# Shaping a minibinder against Mini-ribonuclease 3

The target is Mini-ribonuclease 3 from Clostridia, or possibly one domain of it: MEHLTEKFDAQSLNALSTLTLAHVGDGVYELLARTHVARNGACRSKQMHSRTVALARAEAQSRAAHALIPHLTEEEQDVFRRGRNARPKTVPRHASSEEYAYATALEALFGWLYLSGRNERVLALWEIAREASEA

The starting design is a 63-residue minibinder: MTTREQIRAAGSGREVMAVFRDYLLAMNRAGGADDPDAPRELRRVLLVLFRQLLLHELARRAQ

The predicted pose of the binder on its target:
């Protein structure tokens, strides 16, 4: 199962900007959040969207990012740091720039892990992230 | 033909990923990652991607 998705080669991955990786990670993270909420389906369907948003919003992602840092390999830390330092050209700063930076770092990491085919790692880090977000 | 239509038309998971790779590289070269609609558009592409990858994997296992 961990090899369901074909992976990008190293050249293609290196050609993608950190912000592009973060956009991929935004989608991957939302899928993980929606799946988690659906599997814990004690809630009614109208609550599933709000619970998914609560896991994927920048504040929750920032908490998850901080919890992940001690678990990251050196390679993962490099991707994370690049995401934390990313500066989109056209997106204005939001009220909490630190939360936004850490959320972007988390998303860049998940985007990179997914595109590199490291699905078991995606799931392992997701469990830590989810637990921190729900705590 | 839109990227989502190309992904739906792809005949294998490898082809799906090749379309997606080309989409990301083109967006990146054009500076499209800075477009304020990029996160929304990419999420729409990803939803189709995830569905098609699952369908092709299920079809592969049925063989």

The target's site is largely helical. It offers hydrophobic side chains such as Phe8, Leu16, Val24, Val28 and Leu31, along with polar Thr20 and His23 and acidic Asp26 and Glu30. The binder meets it with helix 2, helix 3 and the loop between them.

All structures and outcomes here are computed, not measured. Each design is compared with its parent, the best design up to that point.

## 1. What does F20H+L24F do in helix 2?

The pair is predicted to be severely damaging. In the parent, Phe20 and Leu24 both rest on target Phe8 and Leu115, and Leu24 also reaches target Leu16 and Val24. The variant cannot be placed reliably, so a poor fit of polar histidine or bulky phenylalanine is only a guess.

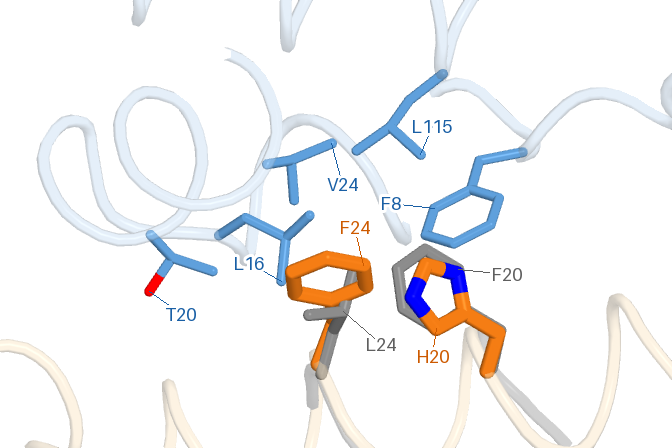
F20H+L24F is laid onto the parent's pose, with old side chains gray, new ones orange, and target Phe8, Leu16, Val24 and Leu115 blue. The close-ups each come from a single predicted structure, whose polar contacts are dashed; the description keeps to bonds found in a majority of the models.

## 2. How does F50Y fare in helix 3?

It is computed to be unfavorable. Phe50 sits against target Val28, Leu31 and Tyr114, whereas tyrosine leaves them for target Met1. The added hydroxyl probably suits this hydrophobic patch poorly.

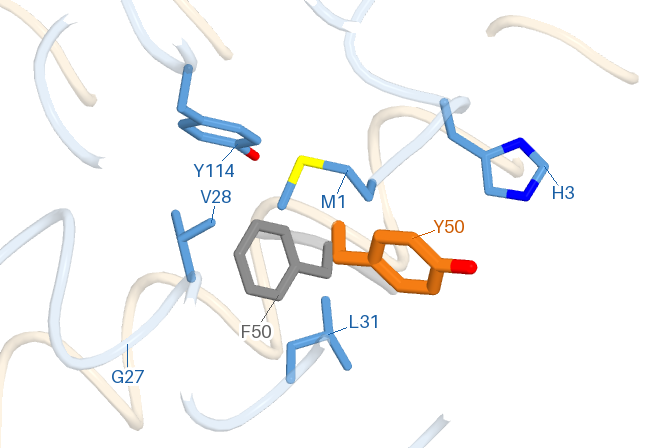
F50Y is shown with target Met1, Val28, Leu31 and Tyr114.

## 3. What comes of G13A+L47R?

Together they are predicted to be advantageous, and this design becomes the parent. In helix 2, residue 13 only grazes target Glu6, before and after. In helix 3, Leu47 has no lasting contact, but Arg47 forms a salt bridge with target Glu30, despite the like charge of target Arg34 nearby. The gain could reflect that bridge, alanine's preference for helices, or both.

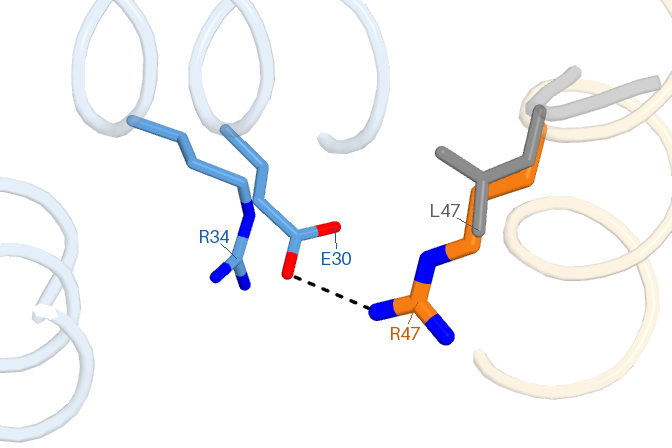
L47R appears beside target Glu30 and Arg34.

## 4. What happens with L25R in helix 2?

By the model, this design is far less likely to bind. Leu25 lies against target Leu16, and arginine trades that contact for a hydrogen bond to target Ser12, apparently poor compensation for lost hydrophobic packing.

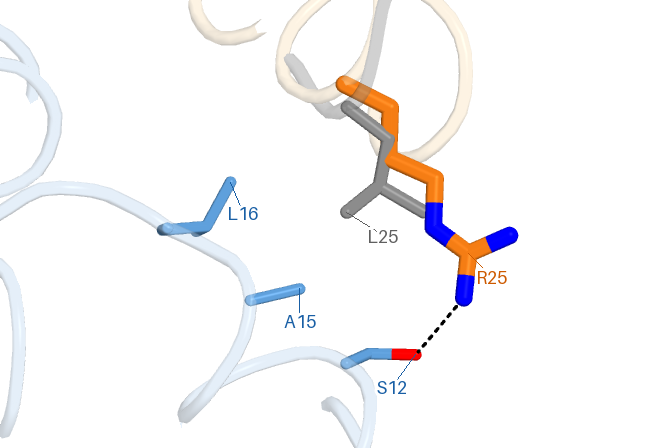
L25R is drawn with target Ser12, Ala15 and Leu16.

## 5. How does helix 3 take L49F+F50L?

The combination is predicted to be strongly deleterious. Phe49 engages target Tyr114 more fully than leucine does, but Leu50 loses target Val28 and only brushes target Leu31 and Tyr114. A ring next door seems unable to stand in for Phe50.

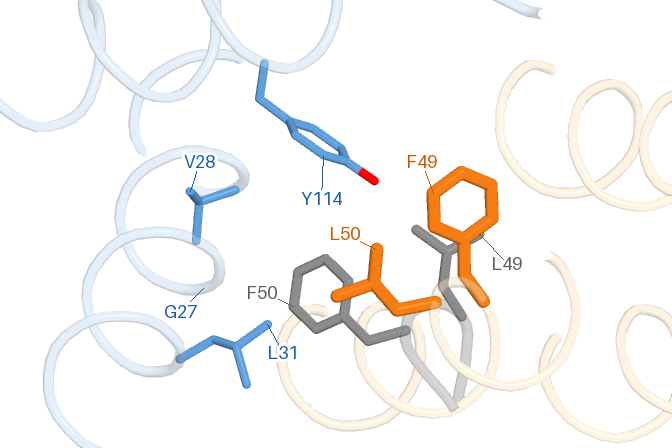
L49F+F50L is shown with target Gly27, Val28, Leu31 and Tyr114.

## 6. What about two phenylalanines, L24F+A33F?

This pair is computed to be highly unfavorable. The parent's Leu24 nestles among target Phe8, Leu16 and Val24, while Ala33 in the loop touches target Leu19 and makes a backbone hydrogen bond to target His23. Crowding is plausible, but the variant has no trustworthy pose, and neither mutation is tested alone.

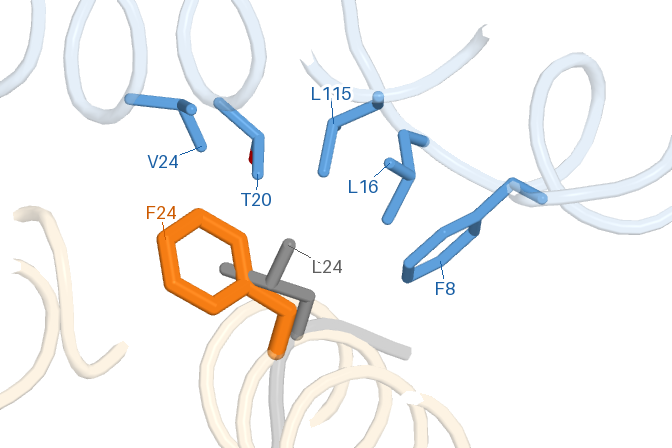
L24F appears with target Phe8, Leu16, Thr20, Val24 and Leu115.

## 7. What does P36R change?

It is predicted to be neutral, and the parent stays. Neither proline nor arginine holds a steady target contact from this early position in helix 3.

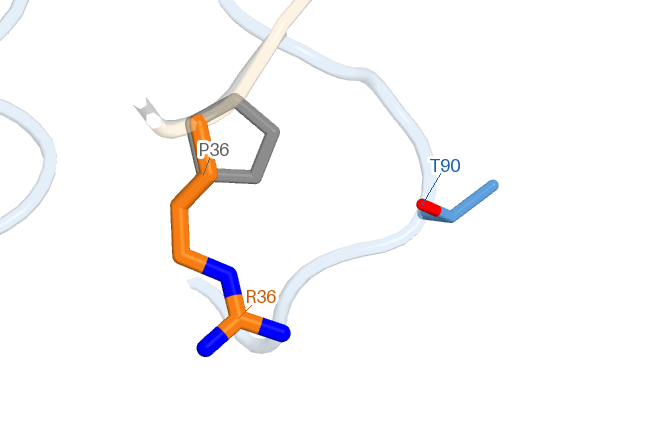
P36R is drawn with target Thr90.

## 8. Where does M17N lead?

The mutation is predicted to be damaging. Met17 in helix 2 lies across target Glu6 and Phe8. Asparagine keeps the first contact and hydrogen-bonds to the backbone of target Leu4, but both it and binder Phe20 lose target Phe8. A short polar side chain probably covers that ring poorly.

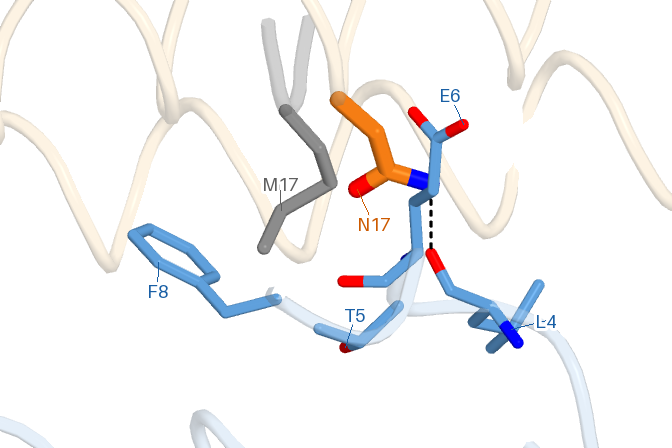
M17N is shown with target Leu4, Thr5, Glu6 and Phe8.

## 9. What is the effect of F20M?

The design is less likely to bind, by the model. Phe20 presses on target Phe8 and Leu115, while methionine merely skims the former. Although contacts form elsewhere, hydrophobicity alone seems insufficient here without the ring's broad face.

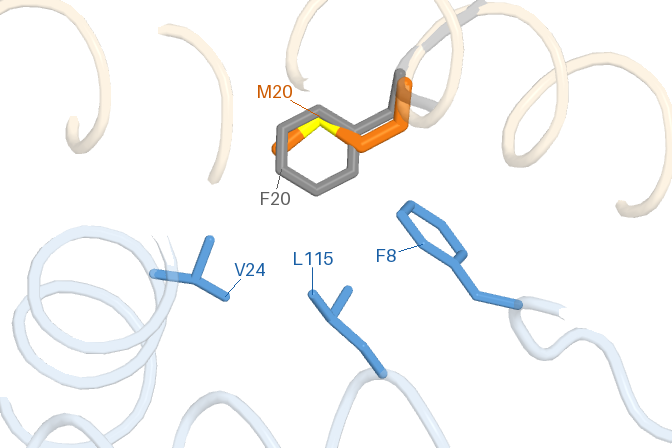
F20M appears with target Phe8, Val24 and Leu115.

## 10. How does M17K compare with the parent?

Lysine is computed to be unfavorable. Like asparagine, it keeps target Glu6 and loses target Phe8. No salt bridge appears despite the opposite charges, and methionine's nonpolar contact again looks like the useful feature.

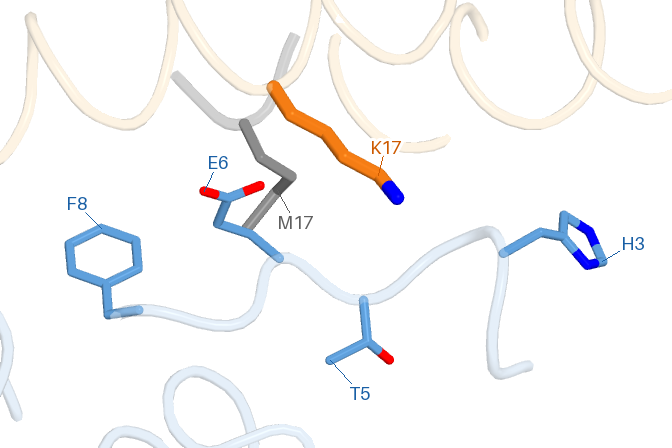
M17K is drawn with target His3, Thr5, Glu6 and Phe8.

## 11. What does P39R do in helix 3?

It is predicted to be beneficial, and joins G13A+L47R in the new parent. Arginine leans on target His23, as proline does. Elsewhere, binder Leu24 and Asn28 gain packing against target Thr20, and binder Leu25 against target Ser12, while other contacts lapse, including binder Phe20's with target Leu115. Replacing a rigid proline may let the binder settle differently, though the contacts give no clear cause.

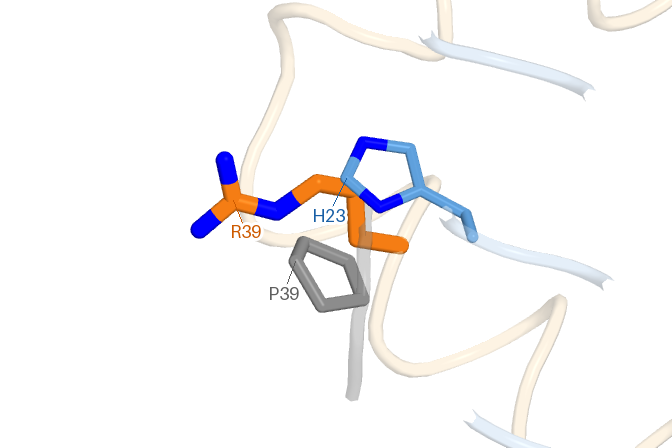
P39R is shown beside target His23.

## 12. What follows from E57A?

The mutation is predicted to be tolerated, with no real gain, and is not kept. Late in helix 3, Glu57 has no persistent target contact in this parent, and neither does alanine.

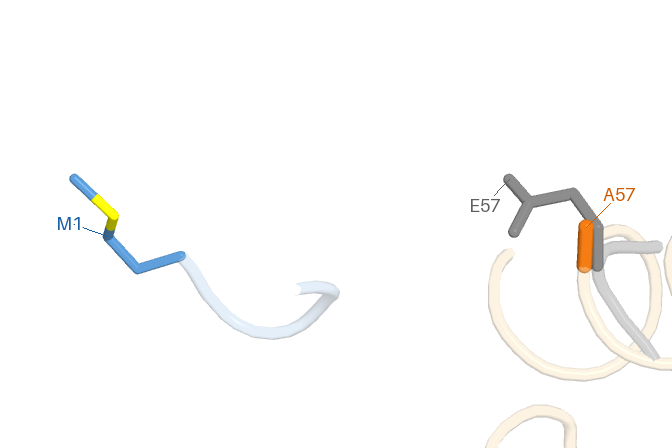
E57A appears with target Met1.

## 13. And what of E57D?

Aspartate is predicted to be neutral, leaving the parent in place. The shorter acid also finds no steady partner, suggesting that neither length nor charge matters much here.

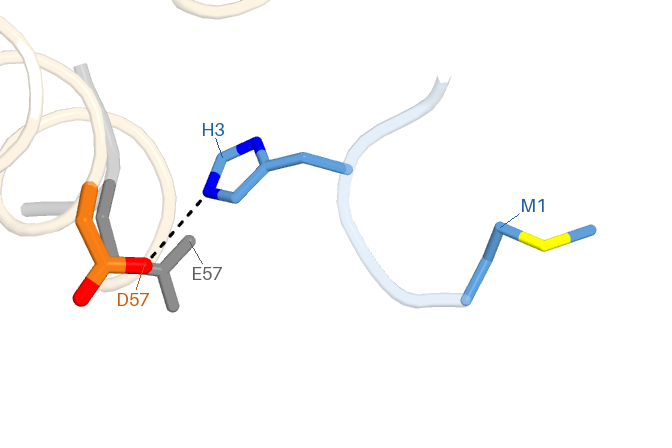
E57D is drawn with target Met1 and His3.

## 14. How does helix 2 respond to F20L+R21Y?

By the model, binding becomes much less likely. Leu20 gives up the contact with target Phe8 and only grazes target Leu115. Tyr21 retains arginine's contact with target Phe8 but loses target Ser12. The result fits a need for Phe20, although either mutation could contribute.

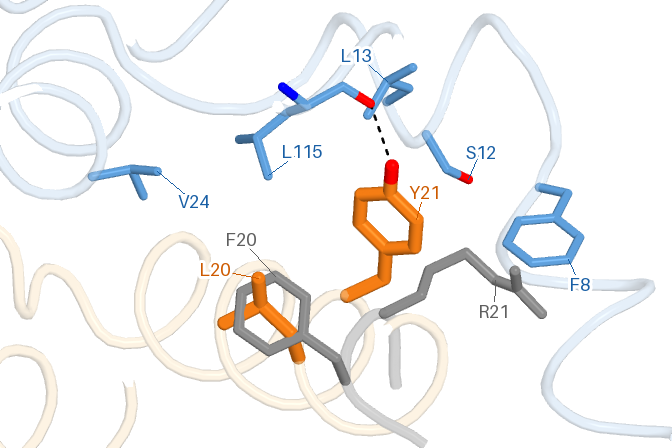
F20L+R21Y is shown with target Phe8, Ser12 and Leu115.

## 15. What does F50S+R61L bring?

These helix 3 mutations are predicted to be highly deleterious. Phe50 spans target Gly27, Val28, Leu31 and Tyr114, whereas small, polar serine scarcely reaches target Leu31. Residue 61 has no stable contact either way, so the missing ring is the likelier cause.

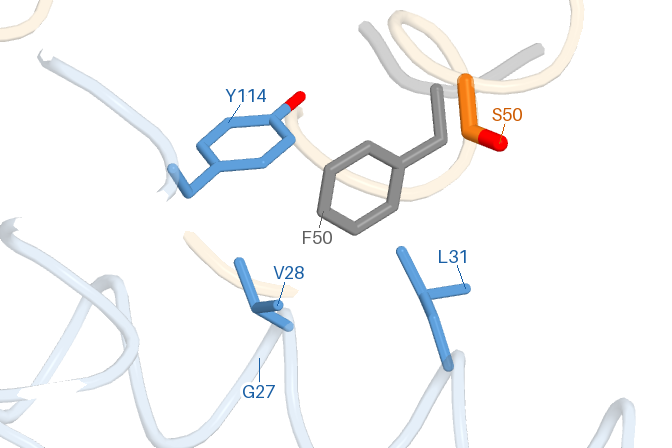
F50S appears with target Gly27, Val28, Leu31 and Tyr114.

## 16. How does A33L+R39D turn out?

It is computed to be very unfavorable. Leu33 touches target Thr20 instead of target Leu19 and loses the backbone hydrogen bond to target His23. Asp39 hydrogen-bonds to that histidine in place of arginine's packing. Binder Leu24 and Leu25 also shed contacts, so the bulkier loop, the reversed charge or both may unsettle helix 2.

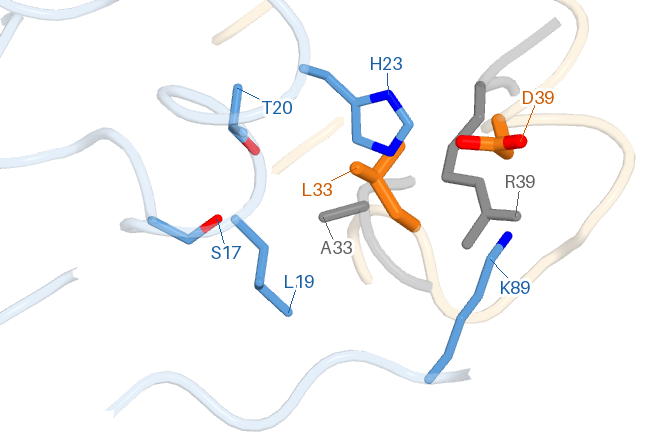
A33L+R39D is drawn with target Leu19, Thr20 and His23.

## 17. What happens when helix 3 carries R47P?

Proline is predicted to be tolerated, but is not carried forward. In this parent Arg47 only brushes target Glu30, so there is probably little to lose, and proline makes no steady contact. The contacts do not explain why its usual strain on a helix has no visible cost.

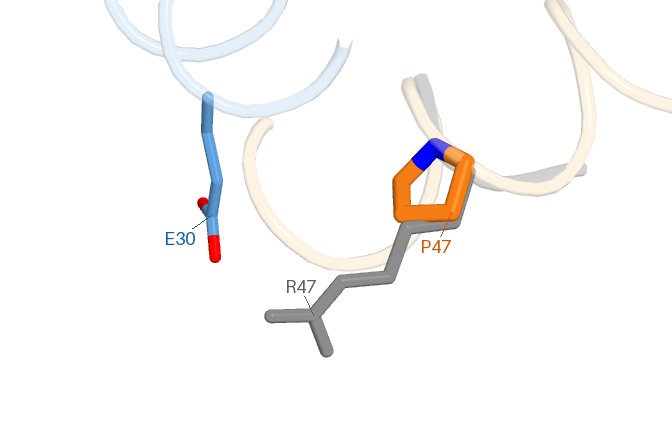
R47P is shown with target Glu30.

## 18. What is the result of L25Y+E57L?

The pair is predicted to be deleterious. Tyr25 keeps leucine's contacts with target Ser12 and Leu16, adds target Phe8 and hydrogen-bonds to that serine. Residue 57 still has no steady partner. These contacts do not explain the decline, a reminder that extra contacts need not help.

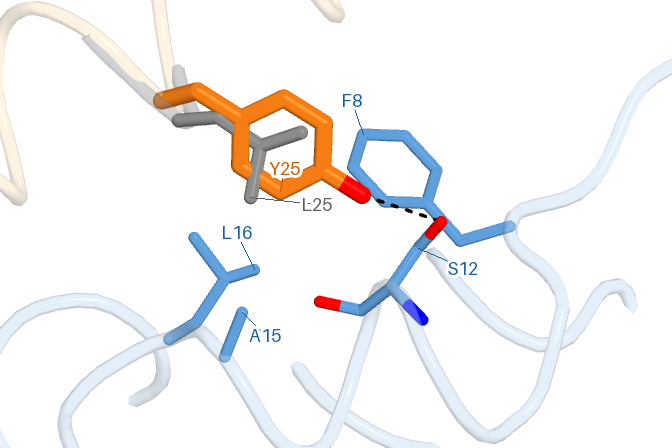
L25Y appears with target Phe8, Ser12, Ala15 and Leu16.

## 19. How does A13K fare in helix 2?

It is predicted to be neutral, and alanine stays. Ala13 rests on target Glu6 in this parent, while lysine only skims target His3, Thr5 and Glu6. This position seems permissive.

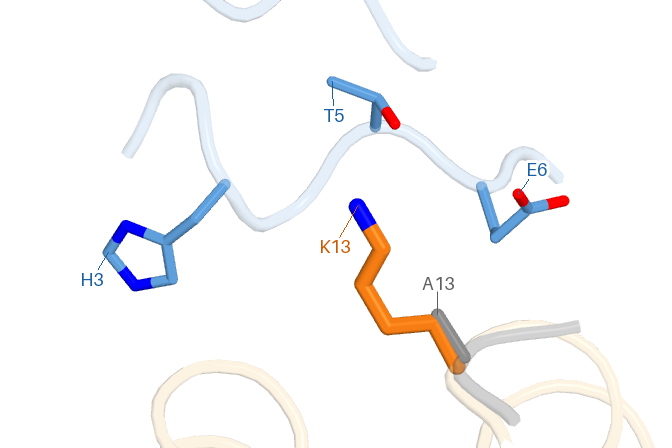
A13K is drawn with target His3, Thr5 and Glu6.

## What this target wants from a binder

The best design is G13A+P39R+L47R, far more likely to bind than the start, by the model: MTTREQIRAAGSAREVMAVFRDYLLAMNRAGGADDPDARRELRRVLRVLFRQLLLHELARRAQ

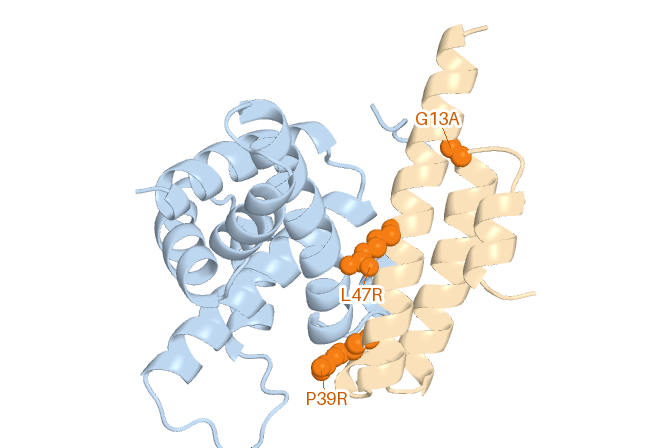
The whole final complex shows the target in pale blue and the binder in pale orange, with the G13A+P39R+L47R side chains as orange spheres.

The predictions favor two hydrophobic anchors. On helix 2, Met17, Phe20, Leu24 and Leu25 together cover target Phe8, Leu16 and Val24. They suggest a long nonpolar side chain at 17, a phenyl ring at 20 and leucines at 24 and 25, though 24 is never changed alone. On helix 3, Phe50 sets an unsubstituted ring against target Gly27, Val28, Leu31 and Tyr114.

Between these anchors, the predictions favor arginine over proline at 39, beside target His23, and retain a small Ala33 in the loop. Binder Asn28 hydrogen-bonds to target Ala15, Ser17 and Thr20, and binder Arg43 forms salt bridges with target Asp26 and Glu30, but neither is tested by mutation.

Binder positions 13, 36, 47 and 57 accept the single mutations tried. The predictions argue against polar or charged replacements at the anchors, even when a hydrogen bond appears, and against trading either phenylalanine ring for a smaller side chain.